Substitutions in a minibinder against the 17.6 kDa class II heat shock protein

The target is the 17.6 kDa class II heat shock protein from Pentapetalae.

Target sequence: MDLGRFPIISILEDMLEVPEDHNNEKTRNNPSRVYMRDAKAMAATPADVIEHPNAYAFVVDMPGIKGDEIKVQVENDNVLVVSGERQRENKENEGVKYVRMERRMGKFMRKFQLPENADLDKISAVCHDGVLKVTVQKLPPPEPKKPKTIQVQVA

Starting binder sequence: SKDLREKRRLIRTVEEFFKKRYGRKISKSPLELVRRKILNASLKKARRLAERAILAFFYIYDQKPNQ

A model of the two together, with the target as the first chain:
């Protein structure tokens, strides 16, 4: 259980600052715009995290994003970051008019804290039918302690 | 009081999202902060706060999914 970490509450307060029409983001130097852009990307990117006996699987919806347009990175040796971007096929200046625009376009992104037993040298990623699966192997368990036979010396 | 009923509905939505997605791993202080800000805001601002709260929870807690 998180016991009320001060950085979490402070970040939340920053992100909950809703500017009235009077606020200028330039004059506030407010990091909440960065947090909110990333948060919107993450909210648009459903994912499952699955623990197998020897691996962790991160299954991420990346609809319409080709595998070569997806980035899979590890930040700070402990955060798996997956991202991609989707653009509309037709631009407004190409003689078309969008009558309804409901598809999520732009950045798709998720971040996952990796467990300490994740093997960062054994990460694989496959994208099929708009679903990215990143598999991170577990480090080998510590060698089990074998019974040690202690020779008894007779004095 | 219609505004207050709507604010209470917004709070329930945020609380249900938080509990369903993050469960018992997270203290209640973030929810209490969101509740207080929604109740103290105009209805217009309260709707924006509810949306931002859900997005903020994605940013803060989705790096640590239910483990």
């Amino acid at each position: 259980m998180d016991l009320g970490r001060f950085p979490i509450i402070s970040i939340l307060e920053d992100m909950l600052e809703v500017p009235e029409d009077h606020n200028n983001e330039k004059t506030r130097n407010n990091p909440s715009r960065v947090y909110m852009r990333d948060a919107k990307a993450m909210a648009a990117t459903p994912a499952d995290v699955i623990e197998h006996p020897n691996a962790y699987a991160f299954v991420v919806d990346m609809p319409g994003i080709k595998g070569d347009e997806i980035k899979v990175q590890v930040e700070n040796d402990n955060v798996l970051v997956v991202s991609g971007e989707r653009q509309r096929e037709n631009k407004e200046n190409e003689g078309v008019k969008y009558v309804r625009m409901e598809r999520r376009m732009g950045k798709f992104m998720r971040k996952f804290q990796l467990p300490e037993n994740a093997d960062l040298d054994k990460i694989s990623a496959v994208c099929h039918d708009g679903v990215l699966k990143v598999t991170v192997q577990k480090l080998p368990p510590p060698e089990p302690k074998k019974p040690k036979t202690i020779q008894v010396q007779v004095a | 009081s219609k505004d207050l009923r709507e604010k209470r509905r917004l709070i329930r939505t945020v609380e249900e999202f938080f509990k369903k997605r993050y469960g018992r791993k997270i203290s209640k202080s973030p929810l209490e902060l969101v509740r207080r800000k929604i109740l103290n805001a105009s209805l217009k601002k309260a709707r924006r706060l509810a949306e931002r709260a859900i997005l903020a929870f994605f940013y803060i807690y989705d790096q640590k999914p239910n483990q």

All structures and binding outcomes here are computed predictions, not measurements.

1. A53M, in binder helix 3, is predicted to destabilize the complex relative to the template (the best design so far, initially the starting sequence). The alanine only grazes target L16, and the methionine variant cannot be placed reliably on the target. There may be too little room here for a long side chain.

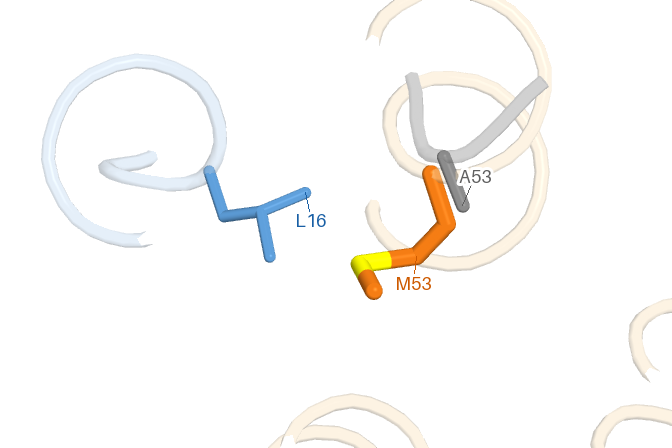
A53M beside target L16, with the old side chain in gray, the new one in orange and the target in blue. Each close-up shows one of several predicted models, with close polar atoms joined by dashes; the text counts only contacts that most of the models share.

2. V34F, in helix 2, comes out behind in the prediction. The valine lies at the margin of target L12 and L16, and with phenylalanine the binding mode becomes uncertain. Although a ring matches the nonpolar character of these leucines, its bulk probably fits poorly.

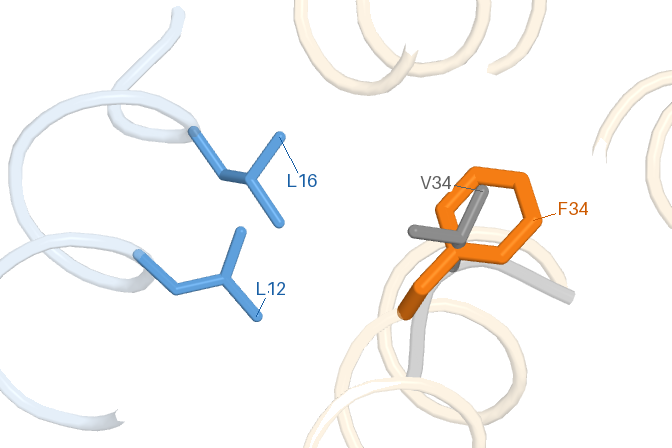
V34F with target L12 and L16.

3. With Y59S, in helix 3, predicted affinity decreases. The tyrosine rests against target I11, M15, Y35 and D38, while the serine variant yields no dependable model of the complex. Serine keeps a hydroxyl but presumably cannot fill the space occupied by the ring.

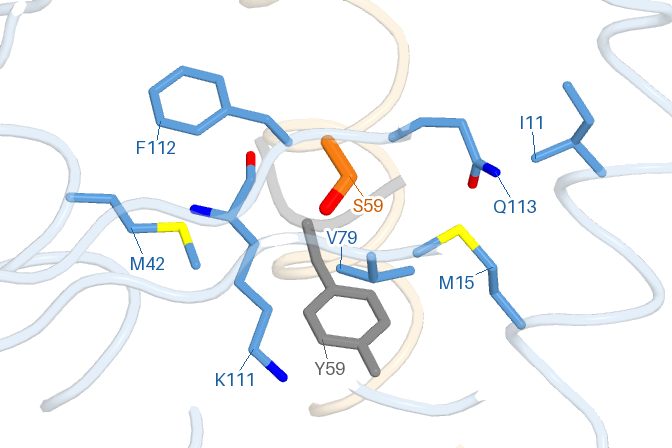
Y59S with target residues including I11, M15 and M42.

4. K64M, in the binder's C-terminal loop, leaves predicted affinity about the same. The lysine just brushes target Q113, whereas methionine lies against target F6. Binder P65 meanwhile loses its contact with target V49, which may offset the gain. The template keeps K64.

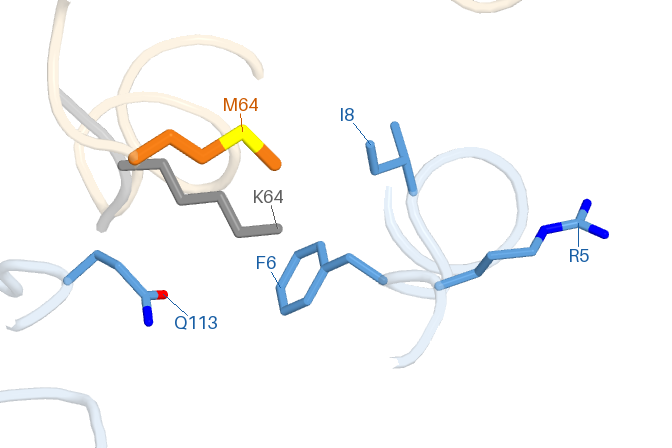
K64M with target R5, F6, I8 and Q113.

5. Y59W is predicted to destabilize the complex. The tyrosine's contacts with the target helices give way to an uncertain arrangement. Aromatic character alone seems insufficient, perhaps because the larger indole has the wrong shape for the site.

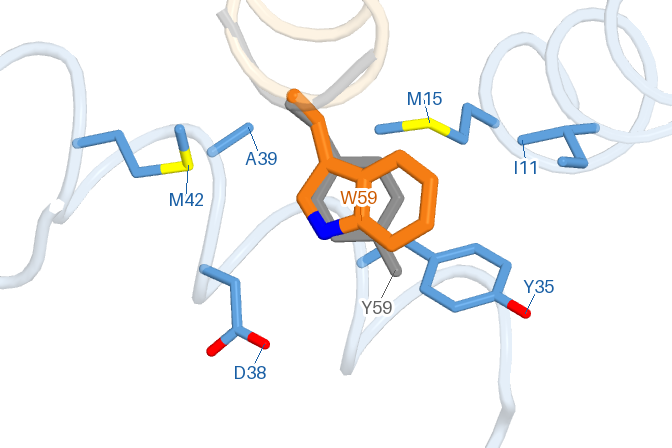
Y59W with target I11, M15, Y35, D38, A39 and M42.

6. Y59V comes out behind in the prediction. No reliable placement emerges, and the short, branched valine is unlikely to reach from target I11 and M15 to Y35 and D38. Together, the serine, tryptophan and valine variants suggest that the site favors tyrosine's particular size and shape, possibly with its polar tip.

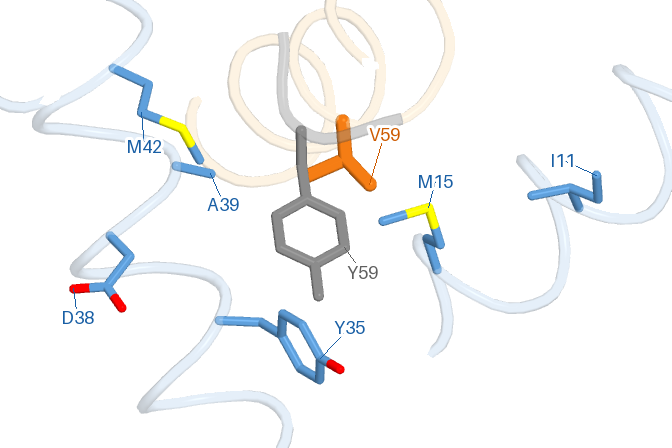
Y59V with target I11, M15, Y35, D38, A39 and M42.

7. Predicted affinity decreases with R21Q, in helix 1. The arginine sits near target R110, so a neutral glutamine might be expected to relieve repulsion between like charges. Instead, the binder's position becomes uncertain, a result the contacts do not explain.

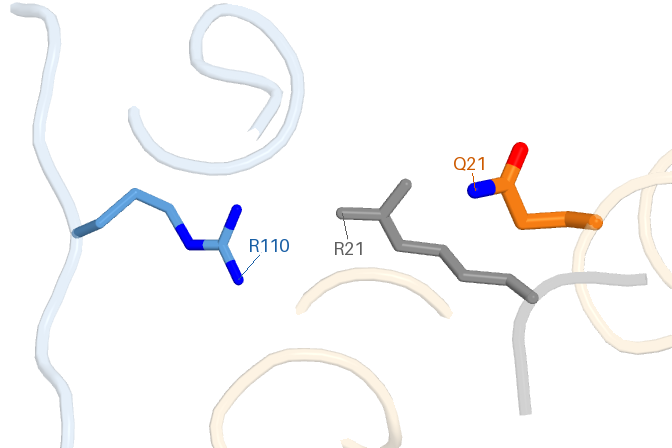
R21Q with target R110.

8. F58R, in helix 3, is predicted to stabilize the complex greatly. Both side chains rest on target A43, and the contact changes lie elsewhere. Binder Y59 exchanges target I11 for M42, binder R21 is no longer close to target R110, and binder D62 loses its salt bridge to that same arginine. The new side chain may suit a partly exposed site, with its aliphatic stem covering A43 and its charge in water, but the contacts do not account for so large a gain. F58R enters the template.

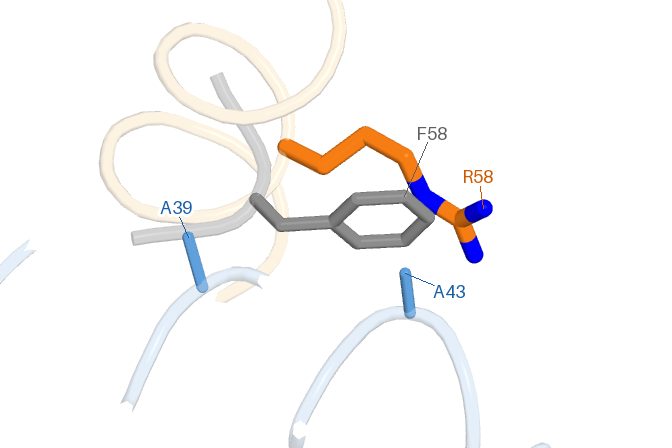
F58R with target A39 and A43.

9. F57N, in helix 3, comes out far behind the new template in the prediction. The phenylalanine lies against target L12, and the asparagine variant has no well-defined binding mode. A small polar amide is probably a poor replacement for a ring on this hydrophobic face of the target helix.

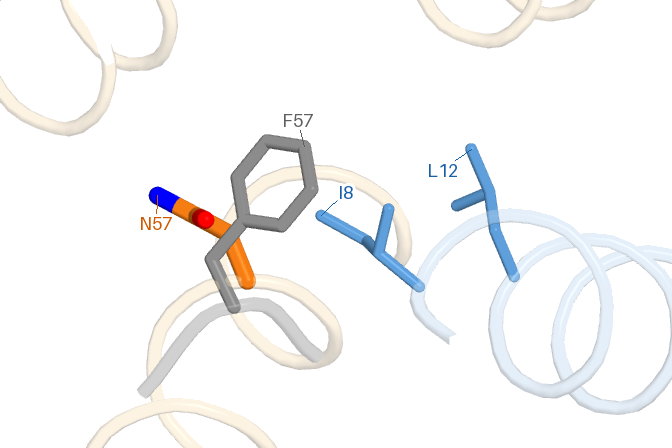
F57N with target I8 and L12.

10. With N66F, in the C-terminal loop, predicted affinity increases. The asparagine has no consistent partner, whereas phenylalanine settles among target V49, Y56, F58 and P115. Neighboring binder P65 also gains contacts with target V49 and F112. The ring appears to anchor the binder's tail in a hydrophobic patch formed mainly by the target's strands. N66F is carried forward, making the template F58R+N66F.

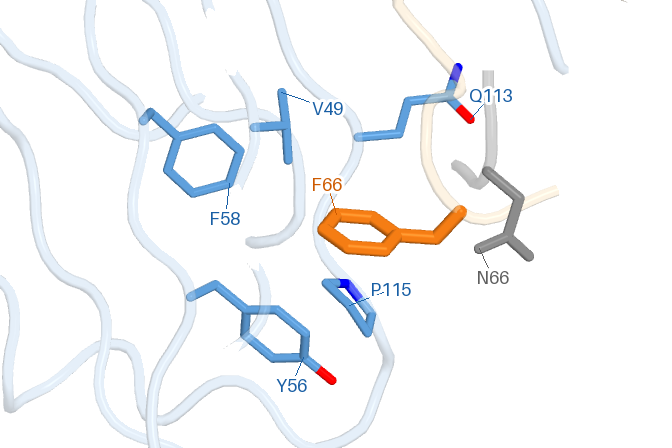
N66F with target V49, Y56, F58, Q113 and P115.

11. Q67S, at the binder's C terminus, comes out about level in the prediction. The glutamine forms a hydrogen bond to target Q113, while serine makes no persistent contact. That bond seems to contribute little, as is common at a chain end where water competes for polar groups. The template retains Q67.

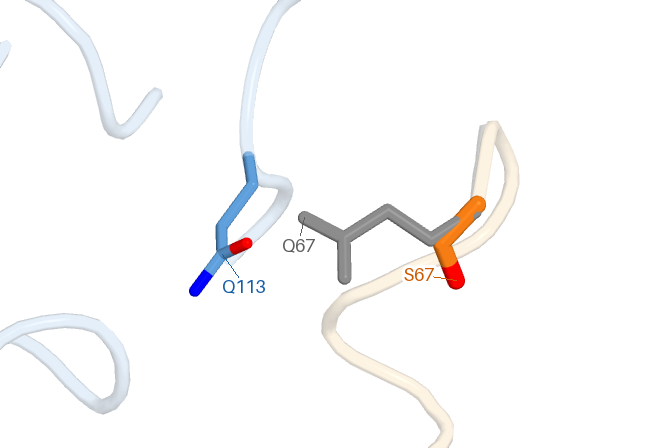
Q67S with target Q113.

12. K37T, in helix 2, is predicted to destabilize the complex. In the template, the lysine lies along target E13 and forms salt bridges with E13 and E17. Threonine only skims target L16. New contacts from binder V34 to target L12 and from binder Y59 to target I11 apparently fail to compensate, suggesting that this acidic stretch favors a long, positively charged partner.

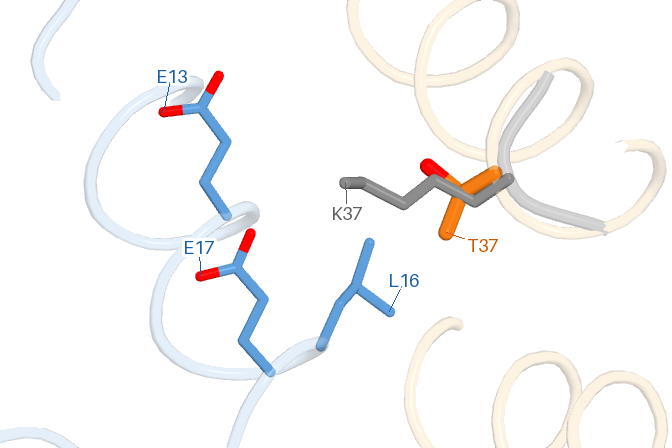
K37T with target E13, L16 and E17.

13. Predicted affinity decreases with R52L, in helix 3. The arginine donates hydrogen bonds to the backbone of target L16 and V18 and fits against both residues and target M36. Leucine makes only glancing contact with these and with target M15. Its shorter side chain cannot form hydrogen bonds, so the loss probably reflects both missing polar anchors and looser packing.

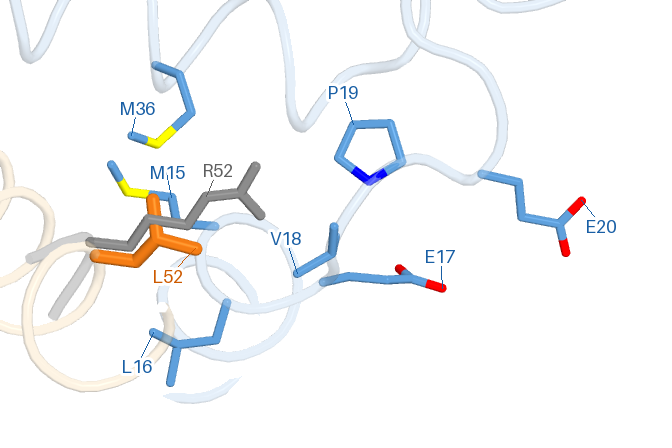
R52L with target M15 through E20 and M36.

14. Q63Y, at the end of helix 3, comes out behind in the prediction. The glutamine contacts target L3 and K111, and its backbone forms a hydrogen bond with that of target Q113. Tyrosine keeps this bond and the K111 contact, and trades L3 for target V79 and Q113. Binder Y59 loses target M42, so accommodating the ring may disturb nearby packing.

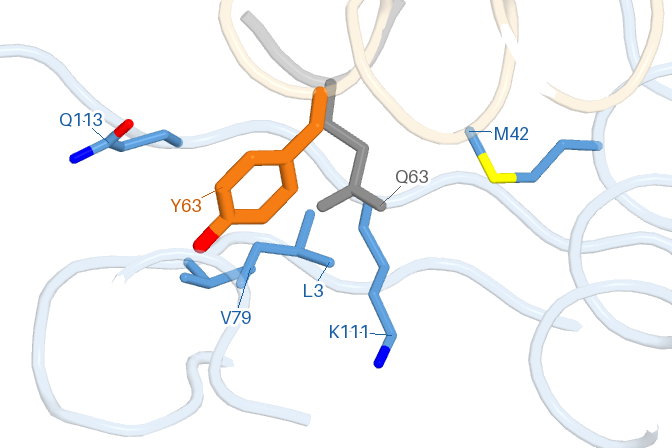
Q63Y with target L3, M42, V79, K111 and Q113.

15. With D62S, in helix 3, predicted affinity decreases sharply. Aspartate and serine alike make only marginal contact with target M42, R110, K111 and F112. Elsewhere, binder P65 loses target F112, while binder V34 and Y59 gain target L12 and I11, respectively. These changes do not readily explain the size of the drop. The negative charge may matter near target R110 and K111 even without a steady salt bridge.

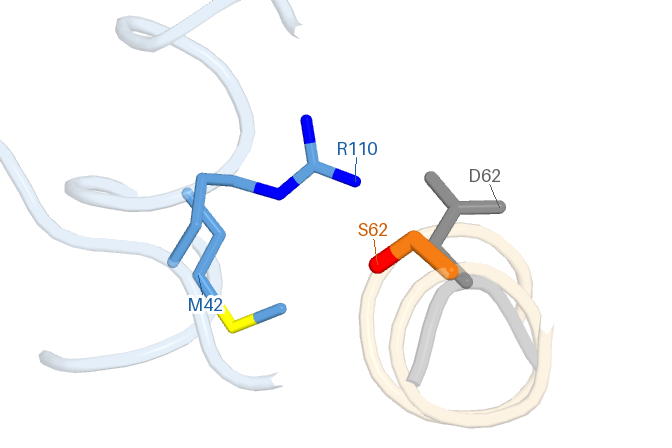
D62S with target M42 and R110.

16. Q63N is predicted to destabilize the complex. Asparagine, one methylene shorter, preserves the contact with target K111 and the backbone bond to target Q113 but no longer reaches target L3. Binder D62 gains a backbone hydrogen bond with target R110, without rescuing the variant. Since both tyrosine and asparagine keep the Q113 bond and still fall behind, glutamine's length and flexibility seem to matter in their own right.

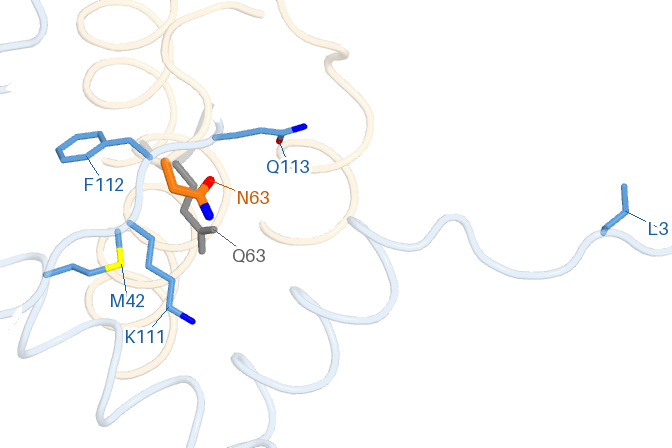
Q63N with target L3, M42, K111, F112 and Q113.

17. K64M, now made on the F58R+N66F template, comes out ahead in the prediction. The lysine only grazes target I8 and Q113, whereas methionine fits closely against both and against target F6. Binder V34 also gains target L12, and binder Y59 regains target I11. Unlike in trial 4, binder P65 keeps its hold on target V49. Binder F66 may steady the loop enough for the added nonpolar contact to count, although its influence is not separated from that of F58R. K64M joins the template.

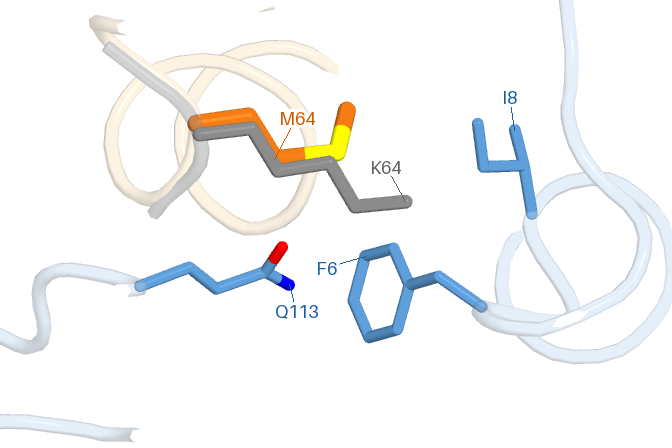
K64M with target F6, I8 and Q113.

18. D62Y is predicted to destabilize the complex severely. Where aspartate makes only light contact, tyrosine presses against target M42 and R110 and forms a backbone hydrogen bond with R110. Binder P30, A56 and Q63 gain contacts too, but binder Y59, I60 and Y61 lose theirs with target M15, L12 and I8, respectively. The ring may therefore displace helix 3 from its hydrophobic seat. Serine and tyrosine both remove a negative charge, which is a plausible shared cause of their large losses.

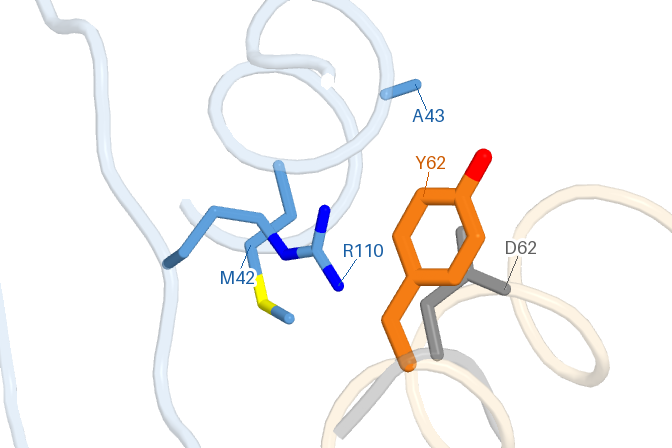
D62Y with target M42, A43 and R110.

19. Predicted affinity is essentially unchanged by P30E, in helix 2. The proline rests on target I9, and glutamate extends this contact to target I8 and L12, while binder V34 loses L12. The exchange seems to redistribute packing without a net benefit, and the template keeps P30.

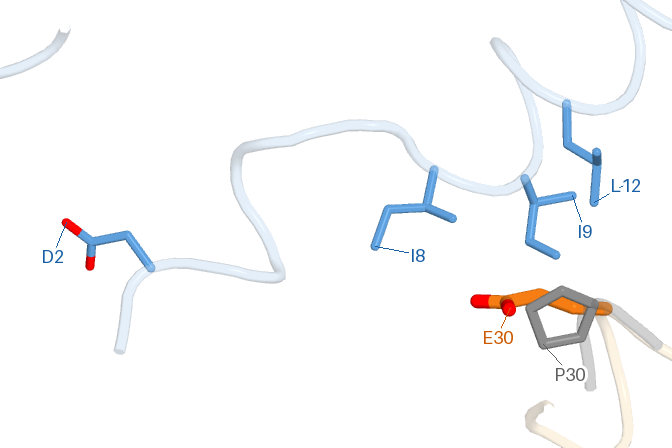
P30E with target D2, I8, I9 and L12.

The best design overall is F58R+K64M+N66F. It comes out far ahead of the starting sequence in the prediction, and its interface is modelled with confidence.

Final binder sequence: SKDLREKRRLIRTVEEFFKKRYGRKISKSPLELVRRKILNASLKKARRLAERAILAFRYIYDQMPFQ

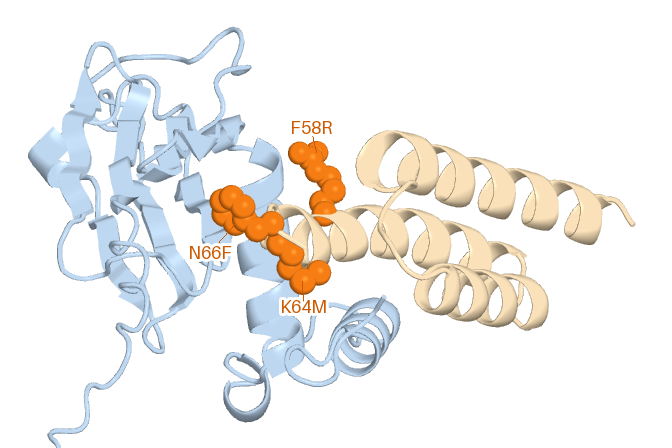
The whole final complex, with the target in pale blue, the binder in pale orange and the side chains of F58R+K64M+N66F as orange spheres.

The predictions favor a binder that covers the target's hydrophobic helical face, formed by I8, I9, I11, L12, M15 and L16. Binder L49, A56, F57, Y59, I60 and Y61 in helix 3 supply most of this surface, supported by P30, L33 and V34 in helix 2. Among the residues tried, phenylalanine is preferred at binder position 57, tyrosine at 59, and compact side chains at 34 and 53. Binder L55 and R58 meet the target helix spanning M36 to A43, with arginine strongly favored over phenylalanine at 58.

Around this core, the predictions favor specific polar side chains on the binder: lysine at 37 for the target's acidic E13 and E17, arginine at 52 for the backbone of target L16 and V18, aspartate at 62 near target R110, and glutamine at 63 beside target K111 and Q113. In the tail they favor hydrophobic residues, with phenylalanine at 66 against target V49, Y56, F58 and P115. Methionine at 64, against target F6 and I8, helps once binder R58 and F66 are present.

The predictions disfavor extra bulk at binder positions 34 and 53, the tested replacements of F57, Y59 and Q63, and the tested neutral substitutions at 21, 37, 52 and especially 62. Added contacts alone do not ensure higher predicted affinity, particularly when existing packing is lost in exchange.